# Fitting an antibody to an EthD family reductase

The target is an EthD family reductase from *Halioglobus maricola*. Its site is a helical patch where nonpolar side chains sit beside charged ones.

Target sequence: MLGEHIVIKLVYCIAKRDDVDLADFYRIWLEEHGPLVKSLASDLQAVKYVQSHTILPQVNQMFKGARDGLGDPFEGITEVWWESEEDLTQALQTPEGLRAAARLVEDESRIIDFAKSRVFMTEEHTIF

Starting antibody Fv: VH: QVQLQESGPGLVAPSQSLSITCTVSGFSVEDYFLNWVRQPPGKGLEWLGMIAFFNATFYNSALKSRLSISKDNSKSQVFLKMNSLHTDDTARYYCARSNYTYFKYWGQGTTLTVSS VL: DIVLTQSPASLSASVGETVTITCRASGNIESFLAWYQQKQGKSPQLLVYYASRLADGVPSRFSGSGSGTQYSLKINSLQPEDFGSYYCQHSYDYPFTFGGGTKLEIK

The predicted pose of the binder on its target:
């Protein structure tokens, strides 16, 4: 039955480590980590990868001021897509997929504060 | 605090079966990989296998026909079962936690002697 | 299966000396290599992971290096507590394997 596979997306809300300079954070993320993810995409069975770098701090401050108790923005978001839940779970049961995941965690630890970051799986629902 | 502790029968006759239990605390067995490693007296370390995410299991290729690894999440336990024991299976058996790649946390090990 | 060949099998050295232990893999393991120290009667303890990363709490006199099929553990300025056995281990593919070990003894 076509349409029984549901595309799923990882969303990673990324907080920078305090001991990493902000310019170095974005440079390493884009120029070093990004290519690493691309080189490992087939091992992960991932079909799309996007980095969104946080911009417009004055606009972000306006959003925060309008919502009592809203926390500070993350430094950015990573999004990764799989064709299905099965593709993701199969990748995490192969040596090459687990190896890829391990390399990514090690590389992230250079610049990402894991305790302040959040990662979770989502299902997209397009409104417009 | 992360802790692992192995327990087993100590002495077993050849051709019999073995079950060794690794009891853990300070973490959930669902969140990490649990490995079995053995060390014959005076010899080096030998990886036996692991249980990974989604209950996937991987075994030492030379031993896989005789090995089974399972877990019971409600008891915080991981089990190593081995059939058709030989005297060459005499060793100290360790369980160890990893996130795939490296064994940071080890139990004390439990000694198995296979002797007639 | 990937075979790890450690050398030397045993080594005698004095406190204060610098020693190097090597680990050769039968195939490229892409730096998925760890080093462990095991003292007599104790469980192994992780020293180095990903070929060159020092585990938390490990003294800086330990260092790992290498890539591809050739890896080394270097111990600068040996201390009395450094004597024991050392093992390399790869996690590139299944089965994971250990090297045969290096026994480091006091001269």
């Amino acid at each position: 039955m076509l349409g029984e596979h549901i595309v799923i997306k990882l969303v990673y809300c990324i907080a920078k480590r305090d001991d990493v300079d902000l310019a170095d954070f974005y440079r390493i993320w884009l120029e070093e980590h990004g290519p690493l993810v691309k080189s490992l995409a087939s091992d992960l069975q991932a079909v799309k990868y996007v980095q969104s770098h946080t911009i417009l701090p004055q606009v972000n401050q306006m959003f925060k001021g309008a919502r009592d108790g809203l926390g500070d923005p993350f430094e950015g978001i990573t999004e990764v897509w799989w064709e299905s839940e099965e593709d993701l779970t199969q990748a995490l049961q192969t040596p090459e997929g687990l190896r890829a995941a391990a390399r990514l965690v090690e590389d992230e630890s250079r610049i990402i504060d894991f305790a302040k970051s959040r990662v979770f799986m989502t299902e997209e629902h397009t409104i417009f | 605090q992360v802790q692992l502790q192995e327990s087993g029968p100590g002495l077993v006759a050849p051709s019999q079966s073995l079950s060794i239990t690794c009891t853990v605390s300070g973490f959930s067995v669902e969140d990490y990989f649990l490995n079995w490693v053995r060390q014959p007296p005076g010899k080096g370390l030998e990886w036996l296998g692991m249980i990974a995410f989604f209950n996937a299991t991987f075994y030492n290729s030379a031993l896989k026909s005789r090995l089974s690894i399972s877990k019971d999440n409600s008891k915080s336990q991981v089990f190593l079962k081995m059939n058709s024991l030989h005297t060459d299976d005499t060793a100290r058996y360790y369980c160890a936690r990893s996130n795939y790649t490296y064994f940071k946390y080890w139990g004390q090990g439990t000694t198995l002697t296979v002797s007639s | 299966d990937i075979v790890l060949t450690q050398s030397p099998a045993s080594l005698s050295a004095s406190v204060g000396e610098t020693v190097t232990i090597t680990c050769r893999a039968s195939g490229n393991i892409e730096s998925f290599l760890a080093w462990y120290q095991q003292k007599q009667g104790k469980s192994p303890q992780l020293l180095v992971y990903y070929a060159s990363r020092l585990a938390d709490g490990v003294p800086s006199r330990f260092s790992g290096s290498g890539s591809g099929t050739q890896y080394s553990l270097k111990i600068n300025s040996l201390q009395p507590e450094d004597f024991g056995s050392y093992y390399c281990q790869h996690s590139y593919d299944y089965p994971f394997t250990f090297g045969g070990g290096t026994k480091l003894e006091i001269k």

Residues are numbered sequentially along each chain, and those labelled heavy-chain or light-chain belong to the antibody. The structures and binding effects here, however plausible, are computed rather than measured. Each design modifies the best design so far, initially the starting antibody.

## Design 1

Leucine in place of heavy-chain Phe54, with isoleucine in place of light-chain Phe32, is predicted to destabilize the complex greatly. Originally, the heavy-chain ring rests against target Thr89, Leu92 and Gln93, and the light-chain ring against target Arg99, Ala102 and Arg103. Branched side chains may cover these surfaces poorly, but the model cannot place the variant reliably, so its contacts are unknown.

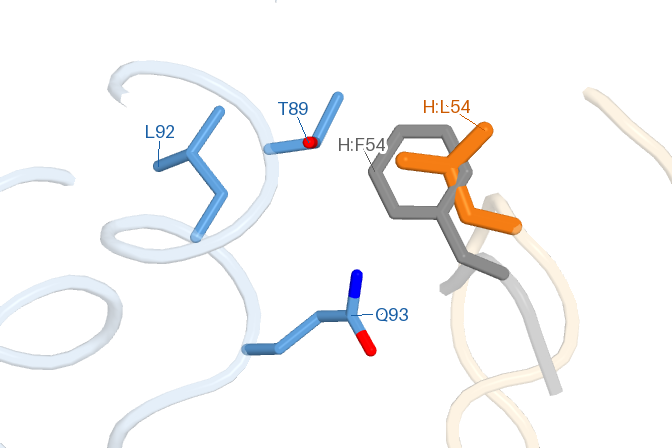
Leucine (orange) in place of heavy-chain Phe54 (gray), with target Thr89, Leu92 and Gln93 (blue). Only one of the repeated predictions is pictured each time, with dashes for its possible hydrogen bonds; the description keeps to bonds found in a majority of the models.

## Design 2

Arginine goes in place of heavy-chain Tyr100, with isoleucine, leucine and phenylalanine in place of light-chain Tyr49, Tyr50 and Tyr94. The predicted effect is strongly negative. Heavy-chain Tyr100, in CDR-H3, lies against target Leu98 and Arg99, where another positive charge could be repelled. No dependable structure emerges, and the light-chain substitutions, near target Glu106, Arg103 and Pro95, may share the blame.

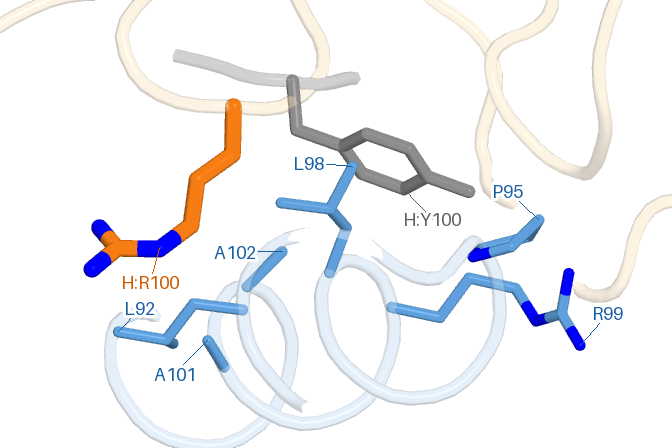
Arginine in place of heavy-chain Tyr100, near target Leu98 and Arg99.

## Design 3

Arginine in place of heavy-chain Tyr100 now accompanies asparagine in place of light-chain Tyr49 and Tyr94, and glutamate in place of light-chain Asp93. By the model, this antibody is far less likely to bind. It gives up the rings touching target Pro95, Leu98 and Arg99, and its placement is uncertain. The recurring arginine is a suspect, though never tested alone.

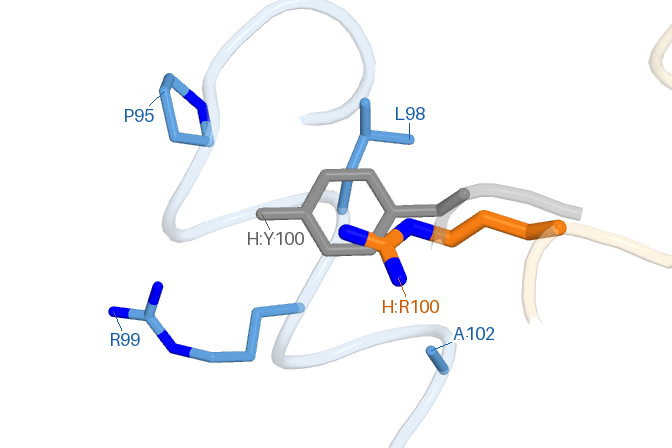
Arginine in place of heavy-chain Tyr100, with target Pro95, Leu98, Arg99 and Ala102.

## Design 4

Valine in place of heavy-chain Thr101 and glutamate in place of light-chain Tyr50 leave predicted stability about the same. Threonine's faint contact with target Ala102 disappears, as does the packing of heavy-chain Tyr100 against target Arg99. The glutamate, replacing a ring that grazes target Arg103, sits near the like-charged target Glu106. These contacts do not explain the neutral result. Neither substitution is kept.

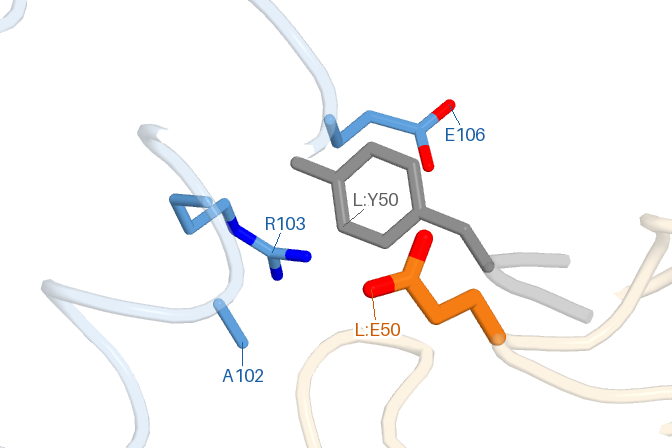
Glutamate in place of light-chain Tyr50, with target Ala102, Arg103 and Glu106.

## Design 5

With serine in place of heavy-chain Phe54 and aspartate in place of light-chain Glu30, the predicted effect is neutral. Serine hydrogen-bonds to target Gln93, while heavy-chain Phe53 takes over the missing ring's contacts with target Thr89 and Leu92. This rearrangement of CDR-H2 may offset several losses, including the salt bridge from light-chain Glu30 to target Arg103. The starting antibody stays.

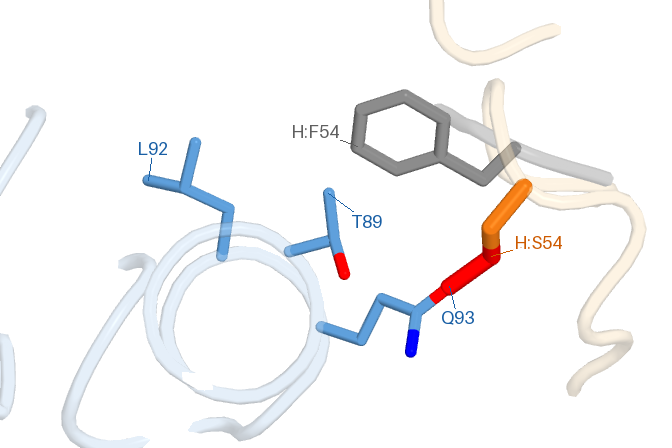
Serine in place of heavy-chain Phe54, with target Thr89, Leu92 and Gln93.

## Design 6

Arginine in place of light-chain Glu30, plus tyrosine in place of light-chain Phe32, is predicted to destabilize the complex. Both original CDR-L1 residues meet target Arg103. Reversing the charge could turn a salt bridge into repulsion, and the added hydroxyl might crowd the helix. The modelled arrangement is too uncertain to distinguish these explanations.

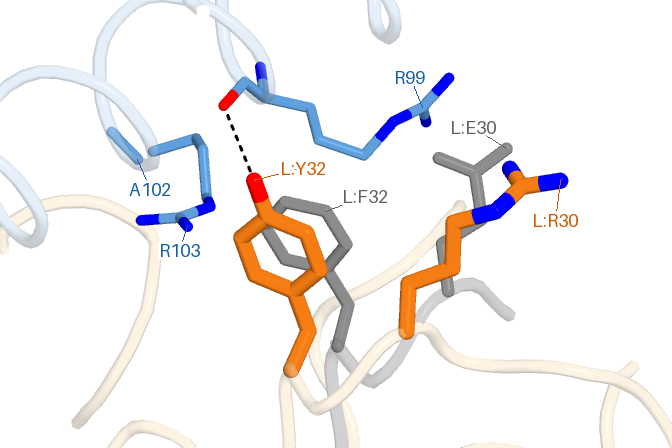
Arginine and tyrosine in place of light-chain Glu30 and Phe32, with target Arg99, Ala102 and Arg103.

## Design 7

Aspartate in place of light-chain Phe32, alone, makes binding less likely by the model. An acid might seem suited to target Arg99 and Arg103, but arginine also offers a hydrocarbon stem and a flat face. Phenylalanine's broad contact with these residues and target Ala102 probably matters more than an opposite charge, although the new geometry is unresolved.

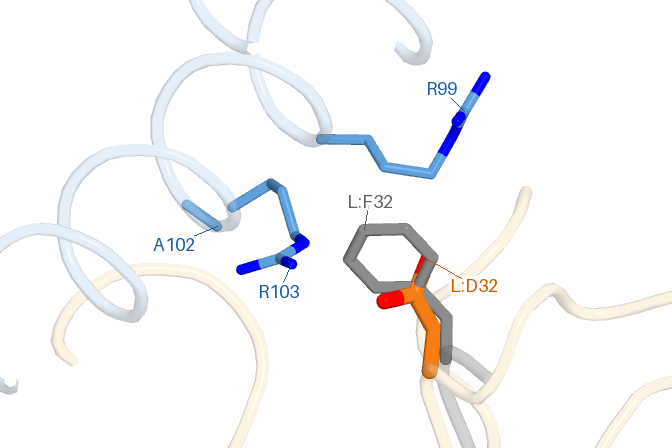
Aspartate in place of light-chain Phe32, with target Arg99, Ala102 and Arg103.

## Design 8

Leucine in place of both heavy-chain Phe58 and light-chain Tyr92 makes little predicted difference. The heavy-chain position stays peripheral. The light-chain leucine only brushes target Arg99, losing tyrosine's packing and backbone hydrogen bond. Heavy-chain Tyr100 shifts from target Arg99 to Ala101, Ala102 and Val105, which may compensate. Neither leucine is carried forward.

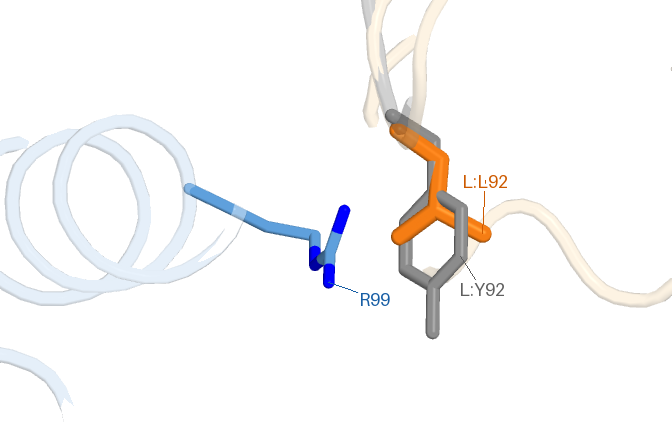
Leucine in place of light-chain Tyr92 beside target Arg99, with the old antibody overlaid on the new pose.

## Design 9

Glycine in place of heavy-chain Ala56 joins aspartate in place of light-chain Phe32, and the predicted effect is sharply negative. The drop exceeds that for aspartate alone, suggesting that glycine adds a cost. It removes a methyl group near target Gln93 and may loosen CDR-H2, though there is no trustworthy structure to confirm this.

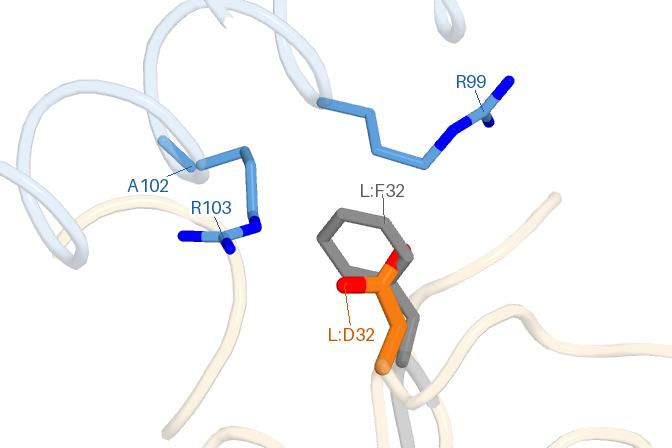
Aspartate in place of light-chain Phe32, alongside target Arg99, Ala102 and Arg103.

## Design 10

Leucine in place of heavy-chain Thr101, with threonine in place of light-chain Tyr94, is predicted to stabilize the complex. Where the old threonine scarcely reaches target Ala102, leucine settles against both it and target Glu106, plausibly filling a gap.

Light-chain position 94 largely releases target Pro95, which heavy-chain Phe58 now covers, and heavy-chain Phe53 and Phe58 close onto target Leu98. Together, the added packing apparently outweighs losing light-chain Glu30's salt bridge to target Arg103. This becomes the best design so far.

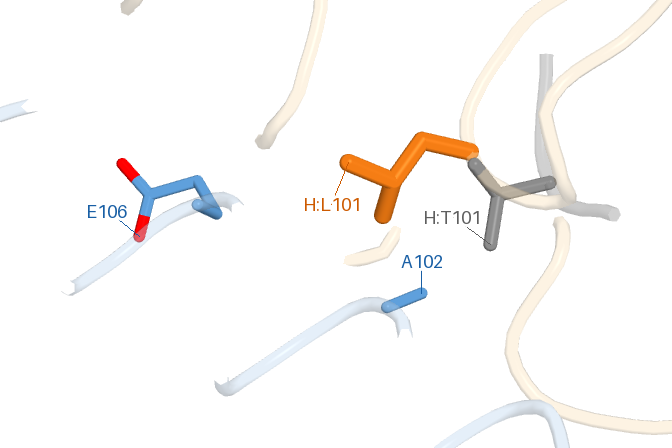
Leucine in place of heavy-chain Thr101, with target Ala102 and Glu106.

## Design 11

Glycine, leucine and histidine go in place of heavy-chain Asp31, Tyr100 and Leu101, with lysine in place of light-chain Arg53. The model finds binding about as likely as before. Leucine contacts target Ala101 and Ala102 but surrenders tyrosine's hydrogen bond to the target Pro95 backbone and its packing against target Leu98 and Arg99. Histidine and lysine add hydrogen bonds to target Glu106, while position 31 has no lasting contact. Gains and losses seem to cancel, and Design 10 remains the base.

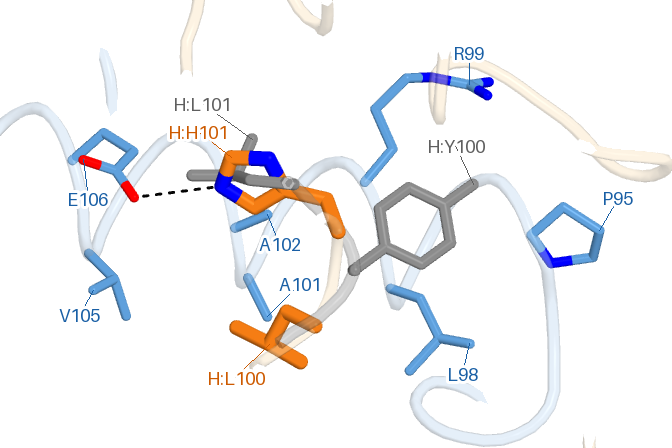
Leucine and histidine in place of heavy-chain Tyr100 and Leu101, near target Ala101, Ala102 and Glu106.

## Design 12

Tyrosine in place of heavy-chain Phe53 has a positive predicted effect. Either ring leans against target Leu98, and the hydroxyl gains no evident partner, so the contacts leave the benefit unexplained. As the only substitution, tyrosine earns the credit and joins the best design so far.

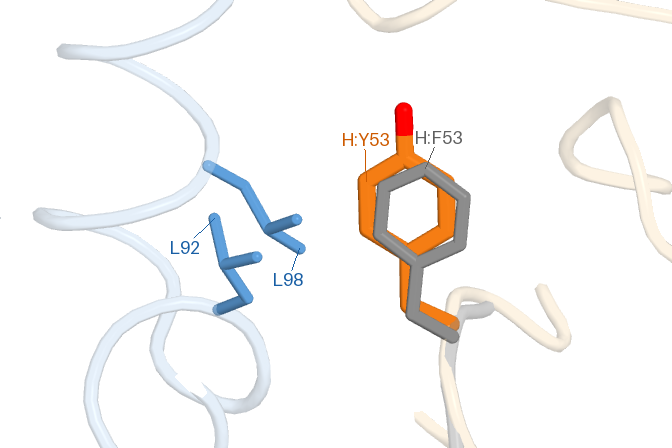
Tyrosine in place of heavy-chain Phe53, with target Leu92 and Leu98.

## Design 13

Lysine and glutamine go in place of heavy-chain Tyr53 and Leu101, with leucine and glutamine in place of light-chain Tyr50 and Arg53. Severe destabilization is predicted. The heavy-chain substitutions put polar groups where hydrophobic surfaces meet target Leu98 and Ala102. The light-chain ones remove tyrosine's hydrogen bond to target Arg103 and arginine's salt bridge to target Glu106. Any could matter, and the model settles on no clear arrangement. All are discarded.

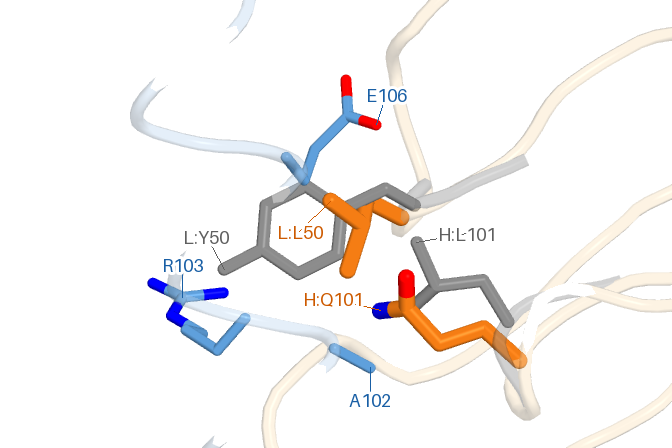
Leucine in place of light-chain Tyr50 and glutamine in place of heavy-chain Leu101, with target Ala102, Arg103 and Glu106.

## Design 14

Glycine, leucine and methionine in place of heavy-chain Asp31, Tyr100 and Phe103, with aspartate in place of light-chain Glu30, make binding more likely by the model. Heavy-chain Leu100 gives up tyrosine's hydrogen bond but fits against target Leu98, Ala101 and Ala102, while heavy-chain Leu101 extends to target Val105. Light-chain Asp30 restores the salt bridge to target Arg103 as light-chain Tyr50 lets go of that arginine.

The glycine and methionine make no persistent target contact. Adjacent leucines may suit this nonpolar patch, but no substitution is isolated, and all are kept.

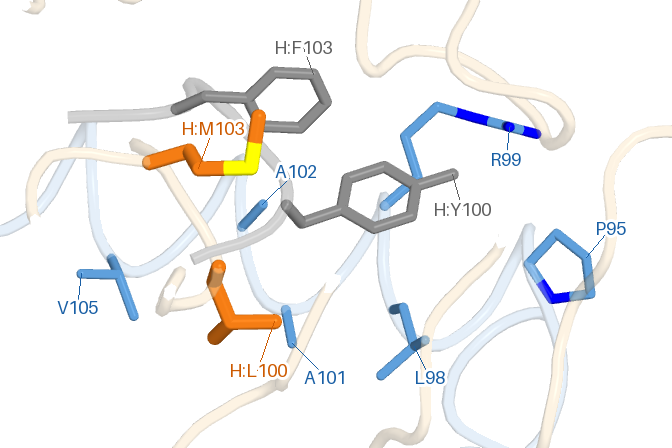
Leucine and methionine in place of heavy-chain Tyr100 and Phe103, with target Leu98, Ala101, Ala102 and Val105.

## What this target wants

Design 14 is the overall best, predicted to be far more likely to bind than the start. It combines the substitutions from Designs 10, 12 and 14.

Final sequence: VH: QVQLQESGPGLVAPSQSLSITCTVSGFSVEGYFLNWVRQPPGKGLEWLGMIAYFNATFYNSALKSRLSISKDNSKSQVFLKMNSLHTDDTARYYCARSNLLYMKYWGQGTTLTVSS VL: DIVLTQSPASLSASVGETVTITCRASGNIDSFLAWYQQKQGKSPQLLVYYASRLADGVPSRFSGSGSGTQYSLKINSLQPEDFGSYYCQHSYDTPFTFGGGTKLEIK

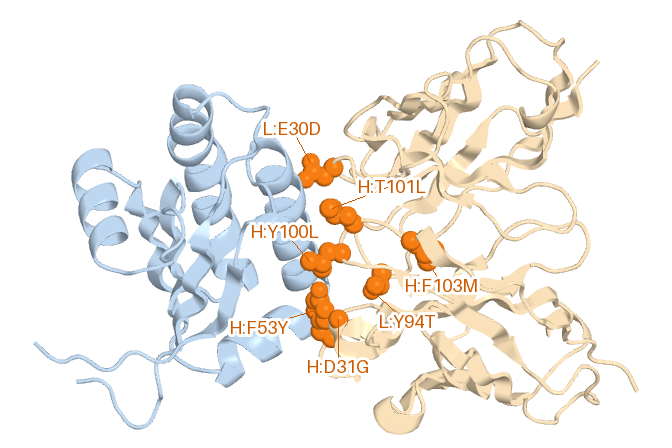
The final complex, with the target pale blue, the antibody pale orange and side chains that differ from the start as orange spheres.

The predictions favor nonpolar cover over target Leu98, Ala101, Ala102 and Val105. Leucines at heavy-chain 100 and 101 supply it, with the aromatic heavy-chain Phe33, Tyr53 and Phe58 gathered around target Leu98. Heavy-chain Phe54 and Ala56 cover the edge near target Gln93, although serine at 54 is tolerated in one combination.

Against target Arg99, the model prefers phenylalanine at light-chain 32, supported by the more replaceable light-chain Tyr92. Complementary charges complete the modelled interface: an acid at light-chain 30 for target Arg103, though that bridge depends on its surroundings, and a base at light-chain 53 for target Glu106.

The predictions argue most directly against aspartate at light-chain 32. On evidence from combined substitutions, they also discourage other replacements of that ring, arginine at heavy-chain 100, glycine at heavy-chain 56, and stripping away central packing together with the salt bridge to target Glu106.